# Minibinder variants against ribosomal protein bS16

The target was the bacterial small ribosomal subunit protein bS16.

Target sequence: MIKLRLRRMGRKGQPHYRIVAAEASWPRDGRFIEAVGYYNPRTEPATIQVNAERARYWLEHGAQPTETVRSILVKAGVLPGRQPEAANKPASSQKSSGPAASAAPSEAAAEQSL

Starting binder sequence: NHHEREMREDARITIETARFTREVLTAIAARAGGMSPGEFRDAMDEVISLMNTTLEMAEELEAMQ

In silico complex, binder last:
């Protein structure tokens, strides 16, 4: 199984991370198939860059991002944020949204009630 | 002076790395109920690597004093 995961790079005192496609069974900081992005905390501001085409390629071919990498891909705009899922489009949710109309009493109406 | 500037820069980078680690950990915590134990472990291993990096940078900063 291919994963998109973080791999630490750089010498002591100069760390940075790559987002890499690698076999799940491979050591985390060992070999990898392809680097698709990086995180460099040493720049100002810190740099997060993702090659969107390569990242999407792996995702479309069944690669599983770790939740760590997924959060990075969302920040980079490669993945949409995890939003409240409305996967069950309520077929019967066509209930009127009439509350909006009733929730806006005209000022004249409000005054008359008293 | 250059020594003081380098120490400030290293402190900034240490703090940046810590903030990034916290942001990632926060995202994992928000999704923990939806992850398998294996998925959670993989993500936490990455967080631990980020935390160790932060610690290494902080230890270097301390040694520069």

All structures and binding effects described here were predicted by computation, and none was measured.

## The helices near target Tyr39 and Arg28

Design 1 combined E16A in helix 1 with D45E in helix 2 and was predicted to bind worse than the starting binder, which served as the reference. Binder Glu16 had hydrogen bonded to target Tyr39 and rested against target Pro41 and Ala46, while binder Asp45 had only grazed target Arg28. Alanine cannot make that side-chain hydrogen bond, but the variant could not be placed reliably on the target, so its contacts were unknown.

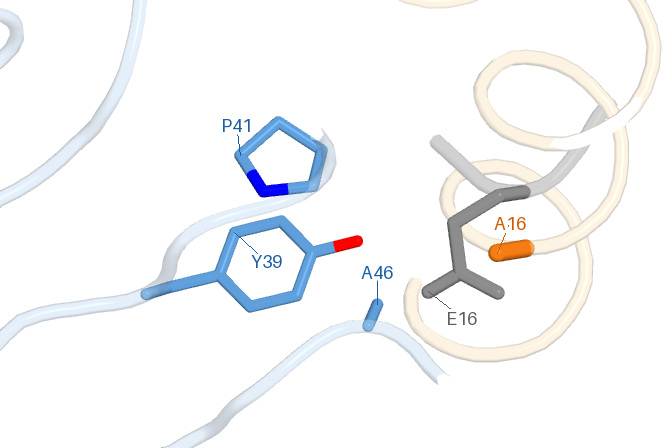
Binder E16A beside target Tyr39, Pro41 and Ala46, with the old side chain in gray, the new one in orange and target residues in blue. Each close-up shows one of several predicted models, with close polar atoms joined by dashes; a bond that most other predictions lack is treated as absent in the text.

Design 2, carrying D45Q alone, ranked lower than the reference. Glutamine removed a negative charge near target Arg28, which may have weakened an electrostatic attraction. The original contact was marginal, however, and there was no dependable model of the new complex to support that reading.

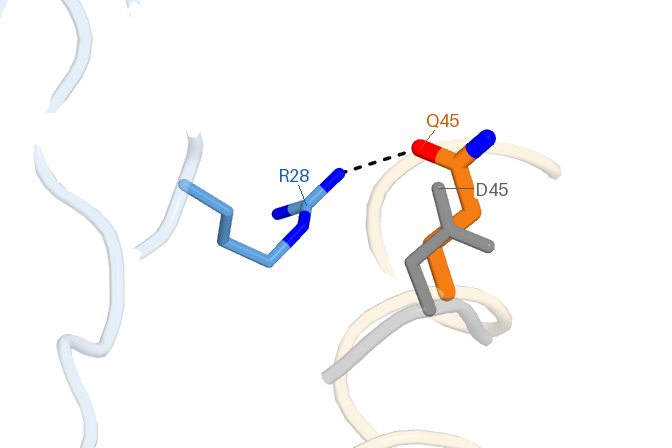
Binder D45Q beside target Arg28.

Design 3 contained only E16A, which was expected to hurt binding. Its position on the target was uncertain, but a methyl group offers target Tyr39 no hydrogen bond and gives target Pro41 and Ala46 less surface to lean on. The starting binder may have depended on those interactions.

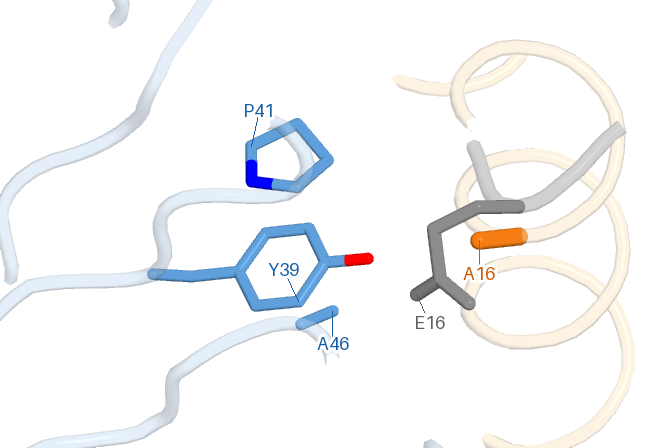
Binder E16A with target Tyr39, Pro41 and Ala46.

In design 4, F20I in helix 1 and D45P in helix 2 were together predicted to impair binding. The ring of binder Phe20 had lain against target Tyr39 and Ile72, a surface that the smaller, branched isoleucine might cover less well. Proline lacks a backbone amide hydrogen and could have distorted helix 2. With no trustworthy pose, either explanation remained possible.

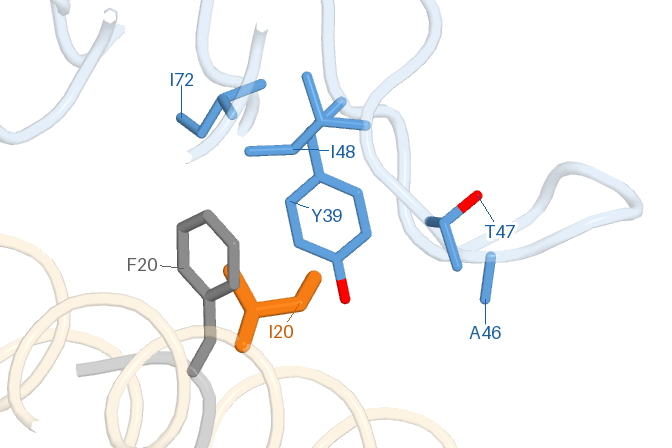
Binder F20I among target Tyr39, Ala46, Thr47, Ile48 and Ile72.

Design 5 paired E9R with E16A, both in helix 1, and was predicted to bind far better. Binder Glu9 had brushed target Arg42, and the new Arg9 lightly touched the target loop from Arg42 to Glu44, while binder Ala16 made no consistent contact. The binder also shifted. Its Ile13 left target Pro41 for Thr43 and Glu44, and its Phe20 gained contact with target Thr68. Binder Met35 lost its packing against target Glu67, and binder Ala43 lost a backbone hydrogen bond to target Thr68.

Since E16A alone had ranked lower, E9R made the difference in this background, although it was never tested with Glu16 present. Attraction to target Glu44 or the altered seating may have contributed, as the faint contacts of Arg9 hardly explained so large a gain. This design became the reference, with both substitutions carried forward.

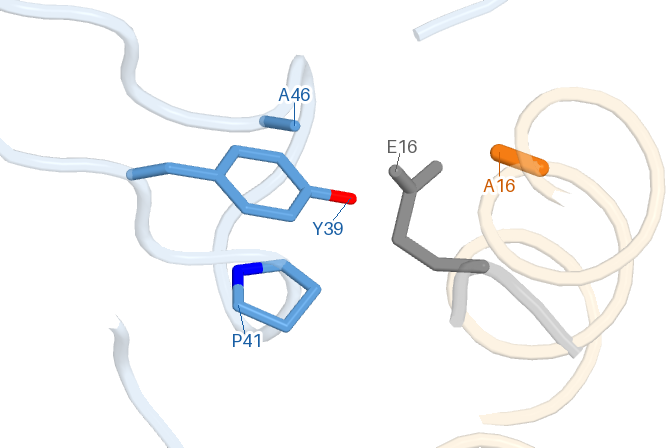
Binder E16A near target Tyr39, Pro41 and Ala46.

## Helix 2 along target Pro15 and Tyr17

Design 6 introduced S49Y and E60Y into helix 2 and ranked far lower. In the reference, binder Ser49 hydrogen bonded to target Tyr17 through both backbone and side chain, and binder Glu60 formed a salt bridge with target Arg42. Tyrosine may have been too large for the first site, and it removed the charge at the second. No reliable complex emerged to show which mattered more.

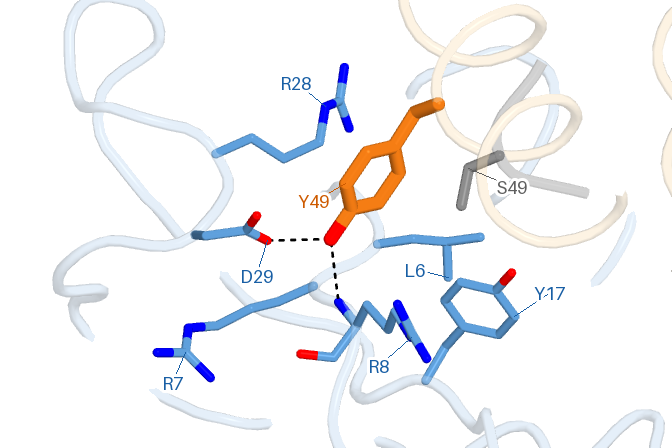
Binder S49Y with target Leu6, Arg7, Arg8, Tyr17, Arg28 and Asp29.

Design 7, with D42L and M57W in helix 2, was predicted to bind about as well as the reference. Binder position 42 exchanged a salt bridge with target Lys3 for packing against target Arg28, and binder Glu39 took over the pairing with Lys3. Where binder Met57 had lain against target Arg42, the broader tryptophan also reached target Pro15 and Pro41.

Elsewhere, binder Glu23 lost its hydrogen bond to target Ser71, binder Ser49 its backbone bond to target Tyr17, and binder Phe20 its contact with target Leu114. Gains and losses may have cancelled, and neither substitution was kept.

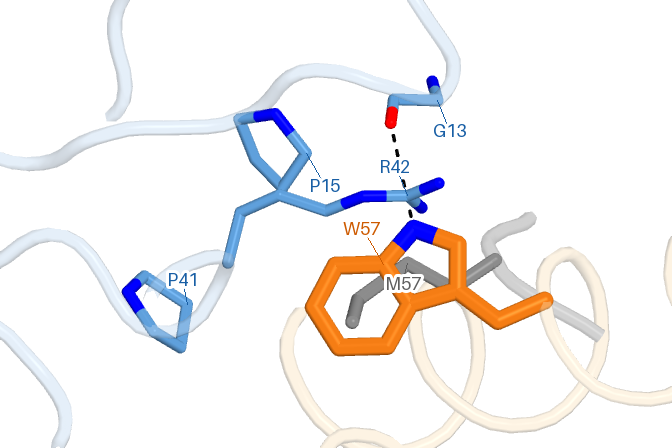
Binder M57W beside target Gly13, Pro15, Pro41 and Arg42.

The helix 2 substitutions in design 8, S49Y and T53I, were expected to hurt binding greatly. Binder Ser49 and Thr53 had both hydrogen bonded to target Tyr17, with Thr53 also resting on target Pro15. Isoleucine has no hydroxyl, and tyrosine holds its hydroxyl much farther out than serine does, so the pair probably disrupted this close polar fit. The binding pose was unresolved, and although both designs containing S49Y fared badly, it was never tested alone.

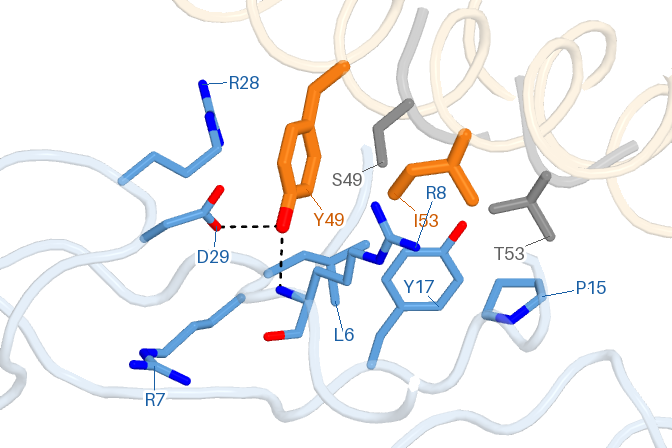
Binder S49Y and T53I with target residues including Arg8, Pro15, Tyr17 and Arg28.

## Around target Ser71 and Lys75

Design 9 placed I13R and E23L in helix 1 and was predicted to bind far worse. Binder Ile13 had covered target Arg42, Thr43 and Glu44, whereas arginine touched only Arg42 and brought like charges together. Binder Glu23 had made a hydrogen bond to target Ser71 and a salt bridge with target Lys75, but leucine found no lasting partner. Both the repulsion and the lost polar interactions were plausible causes.

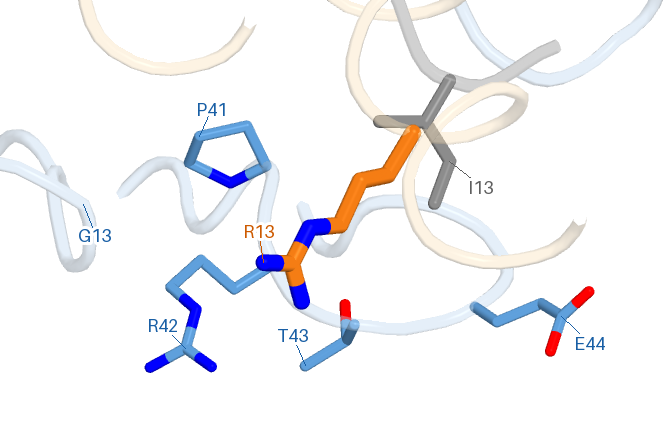
Binder I13R with target Gly13, Pro41, Arg42, Thr43 and Glu44.

Design 10 combined R19S and E23L in helix 1 and ranked far below the reference. Binder Arg19 had only skimmed target Ser113, making the removal of Glu23's bonds to target Ser71 and Lys75 the likelier cause. That inference was tentative, since the substitutions came together and the variant had no well-defined placement.

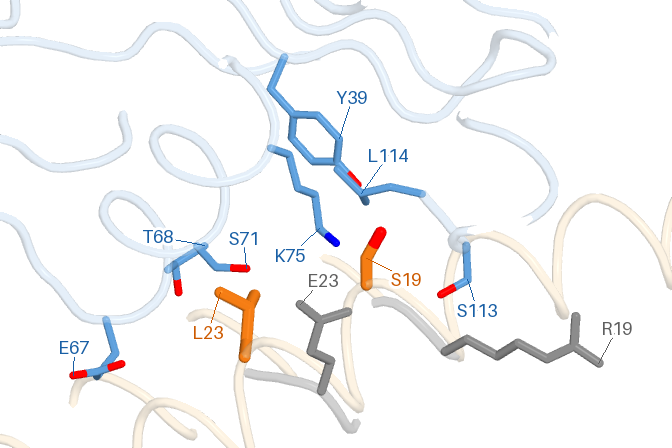
Binder E23L and R19S laid onto the reference pose, with target residues including Ser71, Lys75, Ser113 and Leu114.

In design 11, E23L together with L50D in helix 2 was predicted to impair binding severely. Besides removing the binder's partner for target Ser71 and Lys75, this pair replaced a leucine that had lain against target Tyr17. Aspartate is short, charged and costly to shield from water, so it probably suited the aromatic ring poorly. The model was too uncertain to reveal new contacts.

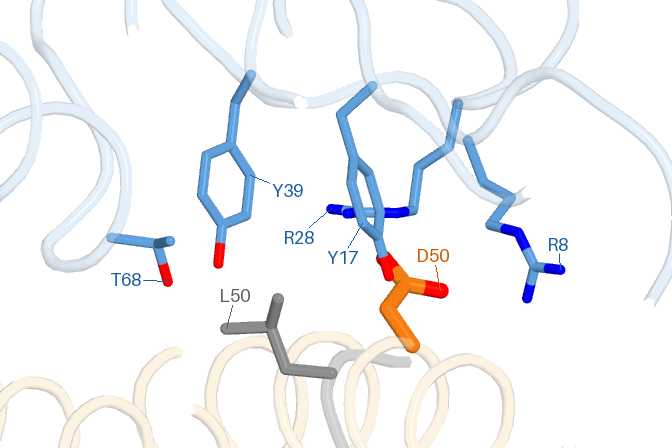
Binder L50D laid onto the reference pose, with target Arg8, Tyr17, Arg28, Tyr39 and Thr68.

Design 12 made the single helix 1 substitution V24R, which was predicted to improve binding. Binder Val24 had sat against target Glu67 and Thr68. The longer arginine kept the Thr68 contact and hydrogen bonded to target Ser71, though its charge came close to target Lys75.

Binder Asp10 gained a salt bridge with target Arg42, which also lay near the like charge of binder Arg9, and binder Met35 returned to target Glu67. Binder Ile13 lost contact with target Thr43, as did binder Phe20 with target Ser71 and Lys75. The new interactions apparently outweighed these costs, and the design became the reference.

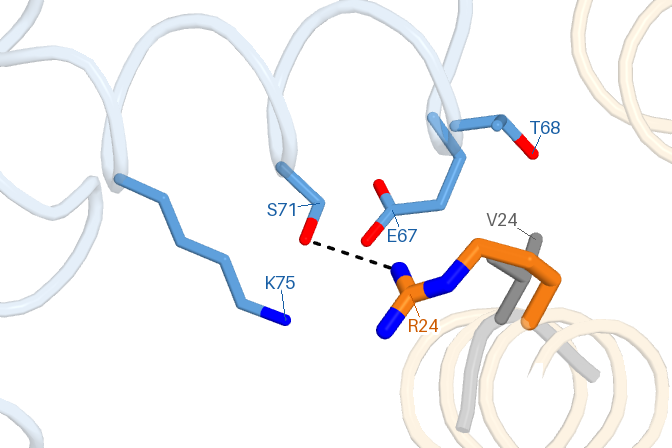
Binder V24R among target Glu67, Thr68, Ser71 and Lys75.

## Target Thr66 to Thr68 and Arg28

Design 13 restored valine with R24V, added A43N in helix 2, and ranked higher than design 12. Binder Ala43 had scarcely reached target Glu67, but asparagine lay against target Thr66 and Glu67 and hydrogen bonded to the Glu67 backbone. Binder Val24 again met target Glu67 and Thr68. Binder Ile13 recovered target Thr43 and binder Phe20 recovered target Ser71 and Lys75, while binder Arg9 and Asp10 gave up their polar interactions with target Arg42.

The sequence differed from design 5 only by A43N, so its advantage over that design belonged to asparagine, probably through the amide's bond to the target backbone. It became the reference, carrying E9R, E16A and A43N.

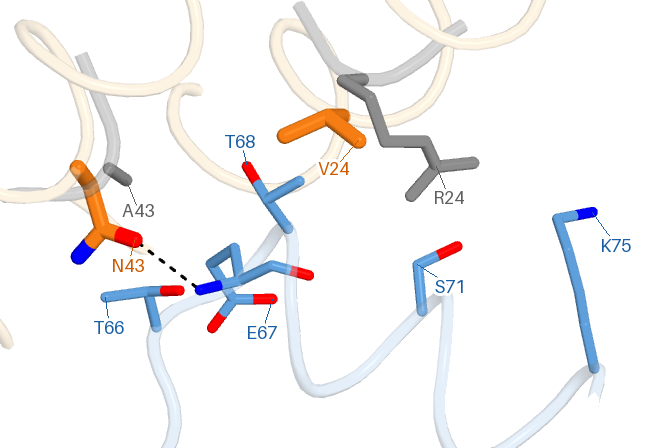
Binder R24V and A43N with target Thr66, Glu67, Thr68, Ser71 and Lys75.

Design 14 applied D45Q to this reference and left predicted binding essentially unchanged. Binder Asp45 now formed a salt bridge with target Arg28, which glutamine reduced to a glancing contact. The bridge therefore seemed dispensable here, and the contacts did not explain why the same substitution had ranked lower in the starting binder. Asp45 was retained.

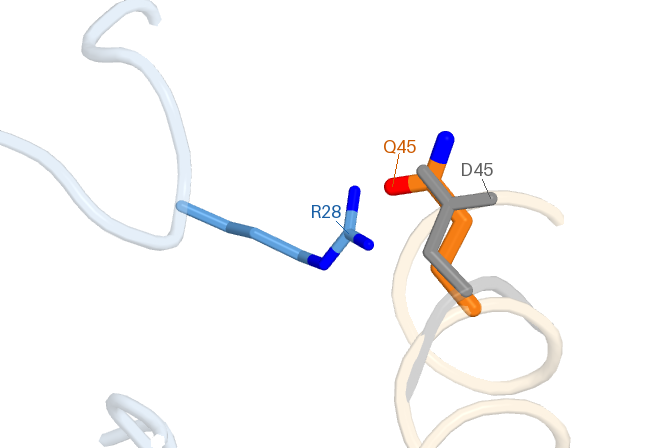
Binder D45Q near target Arg28.

Design 15, with A27V in helix 1 and E46Y in helix 2, was predicted to bind much worse. Binder Ala27 had made only slight contact with target Glu67. Binder Glu46, by contrast, had nestled against target Arg5, Leu6 and Thr66, hydrogen bonding to the Leu6 backbone and to target Thr66 and Thr68. A bulky phenol was unlikely to reproduce that carboxylate network, although no credible pose was obtained and A27V may have contributed.

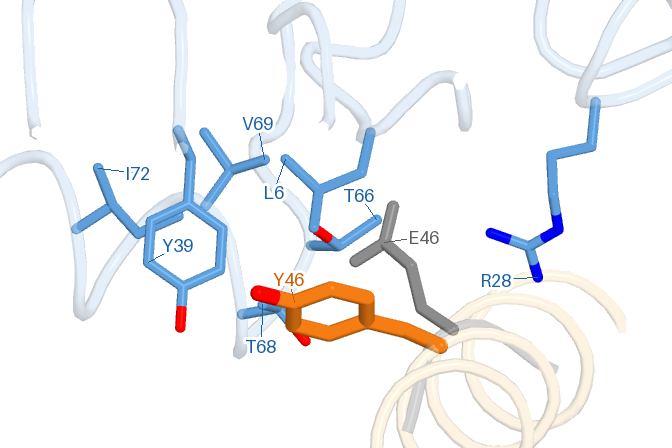
Binder E46Y laid onto the reference pose, with target residues including Leu6, Thr66, Thr68 and Val69.

In design 16, V24Q and N43K were expected to hurt binding substantially. Binder Val24 and Asn43 had approached the target's Thr66 to Thr68 stretch from separate helices. Glutamine replaced a compact nonpolar group with a longer polar one, and lysine removed the amide that had bonded to the target Glu67 backbone. Any attraction between lysine and Glu67 apparently failed to compensate, though the variant's placement was uncertain.

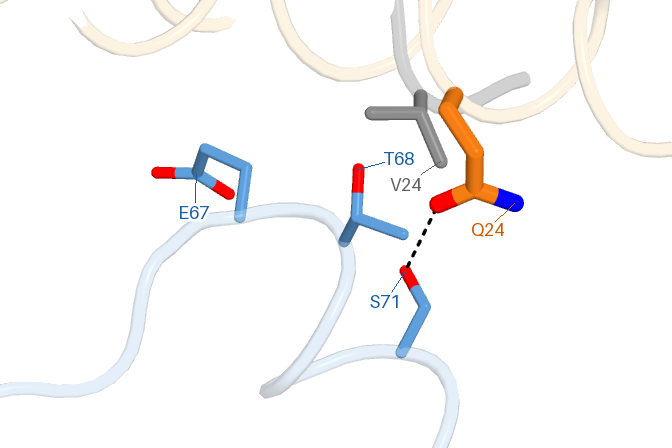
Binder V24Q beside target Glu67, Thr68 and Ser71.

Design 17 joined V24N in helix 1 with M35N in the binder's loop and ranked far lower. Binder Asn24 kept contact with target Thr68 and hydrogen bonded to target Ser71, but no longer rested on target Glu67, and binder Glu23 lost its own bond to Ser71. Binder Asn35 lacked even methionine's light touch on Glu67. Arg24 had also bonded to Ser71 without displacing Glu23, so asparagine may merely have traded one bond for another. The share due to M35N was unknown.

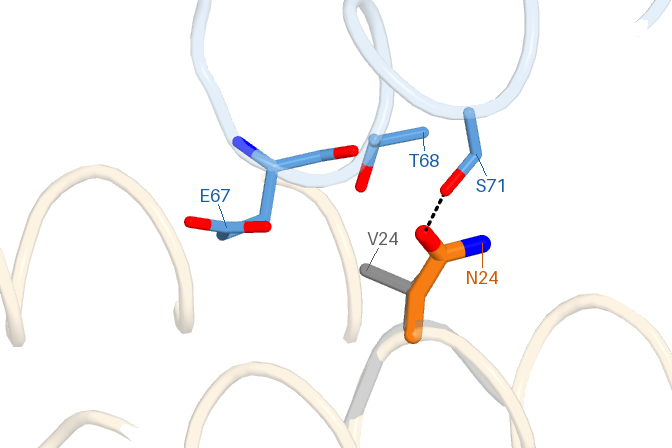
Binder V24N beside target Glu67, Thr68 and Ser71.

## The whole interface

Design 13 was the best overall. With E9R, E16A and A43N, it was predicted to bind far better than the starting binder, and its interface was modelled with confidence.

Final binder sequence: NHHEREMRRDARITIATARFTREVLTAIAARAGGMSPGEFRDNMDEVISLMNTTLEMAEELEAMQ

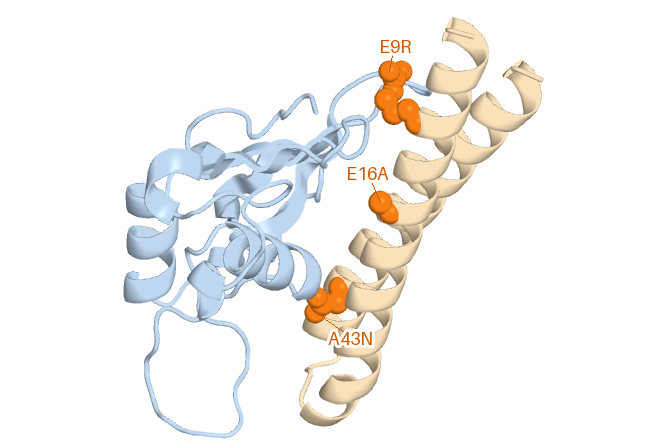
The final complex, with the target in pale blue, the binder in pale orange and side chains that differ from the start as orange spheres.

On binder helix 1, the predictions favored Arg9 in combination with Ala16, with nonpolar Ile13 against the target's Arg42 to Glu44 loop. Aromatic Phe20 covered the target surface around Tyr39 and Ile72, and acidic Glu23 paired with target Ser71 and Lys75. Binder position 24 accepted valine, while arginine ranked higher alongside Ala43 and was untested with Asn43.

On binder helix 2, they favored an amide at 43 for the target Glu67 backbone and a carboxylate at 46 for target Leu6, Thr66 and Thr68. Small hydroxyl side chains at 49 and 53, with nonpolar Leu50, suited target Tyr17. Acidic side chains met the surrounding basic target residues, although those at binder positions 42 and 45 were replaceable in some backgrounds.

The predictions argued against tyrosine at binder positions 46 and 49, added charge at 13 or 50, loss of the Phe20 ring or the Glu23 carboxylate, and proline within helix 2. Designs with an amide at 24 or lysine at 43 also fared poorly. These cautions came from paired substitutions, so each was less certain than the predicted benefit of Asn43, or of Arg9 alongside Ala16.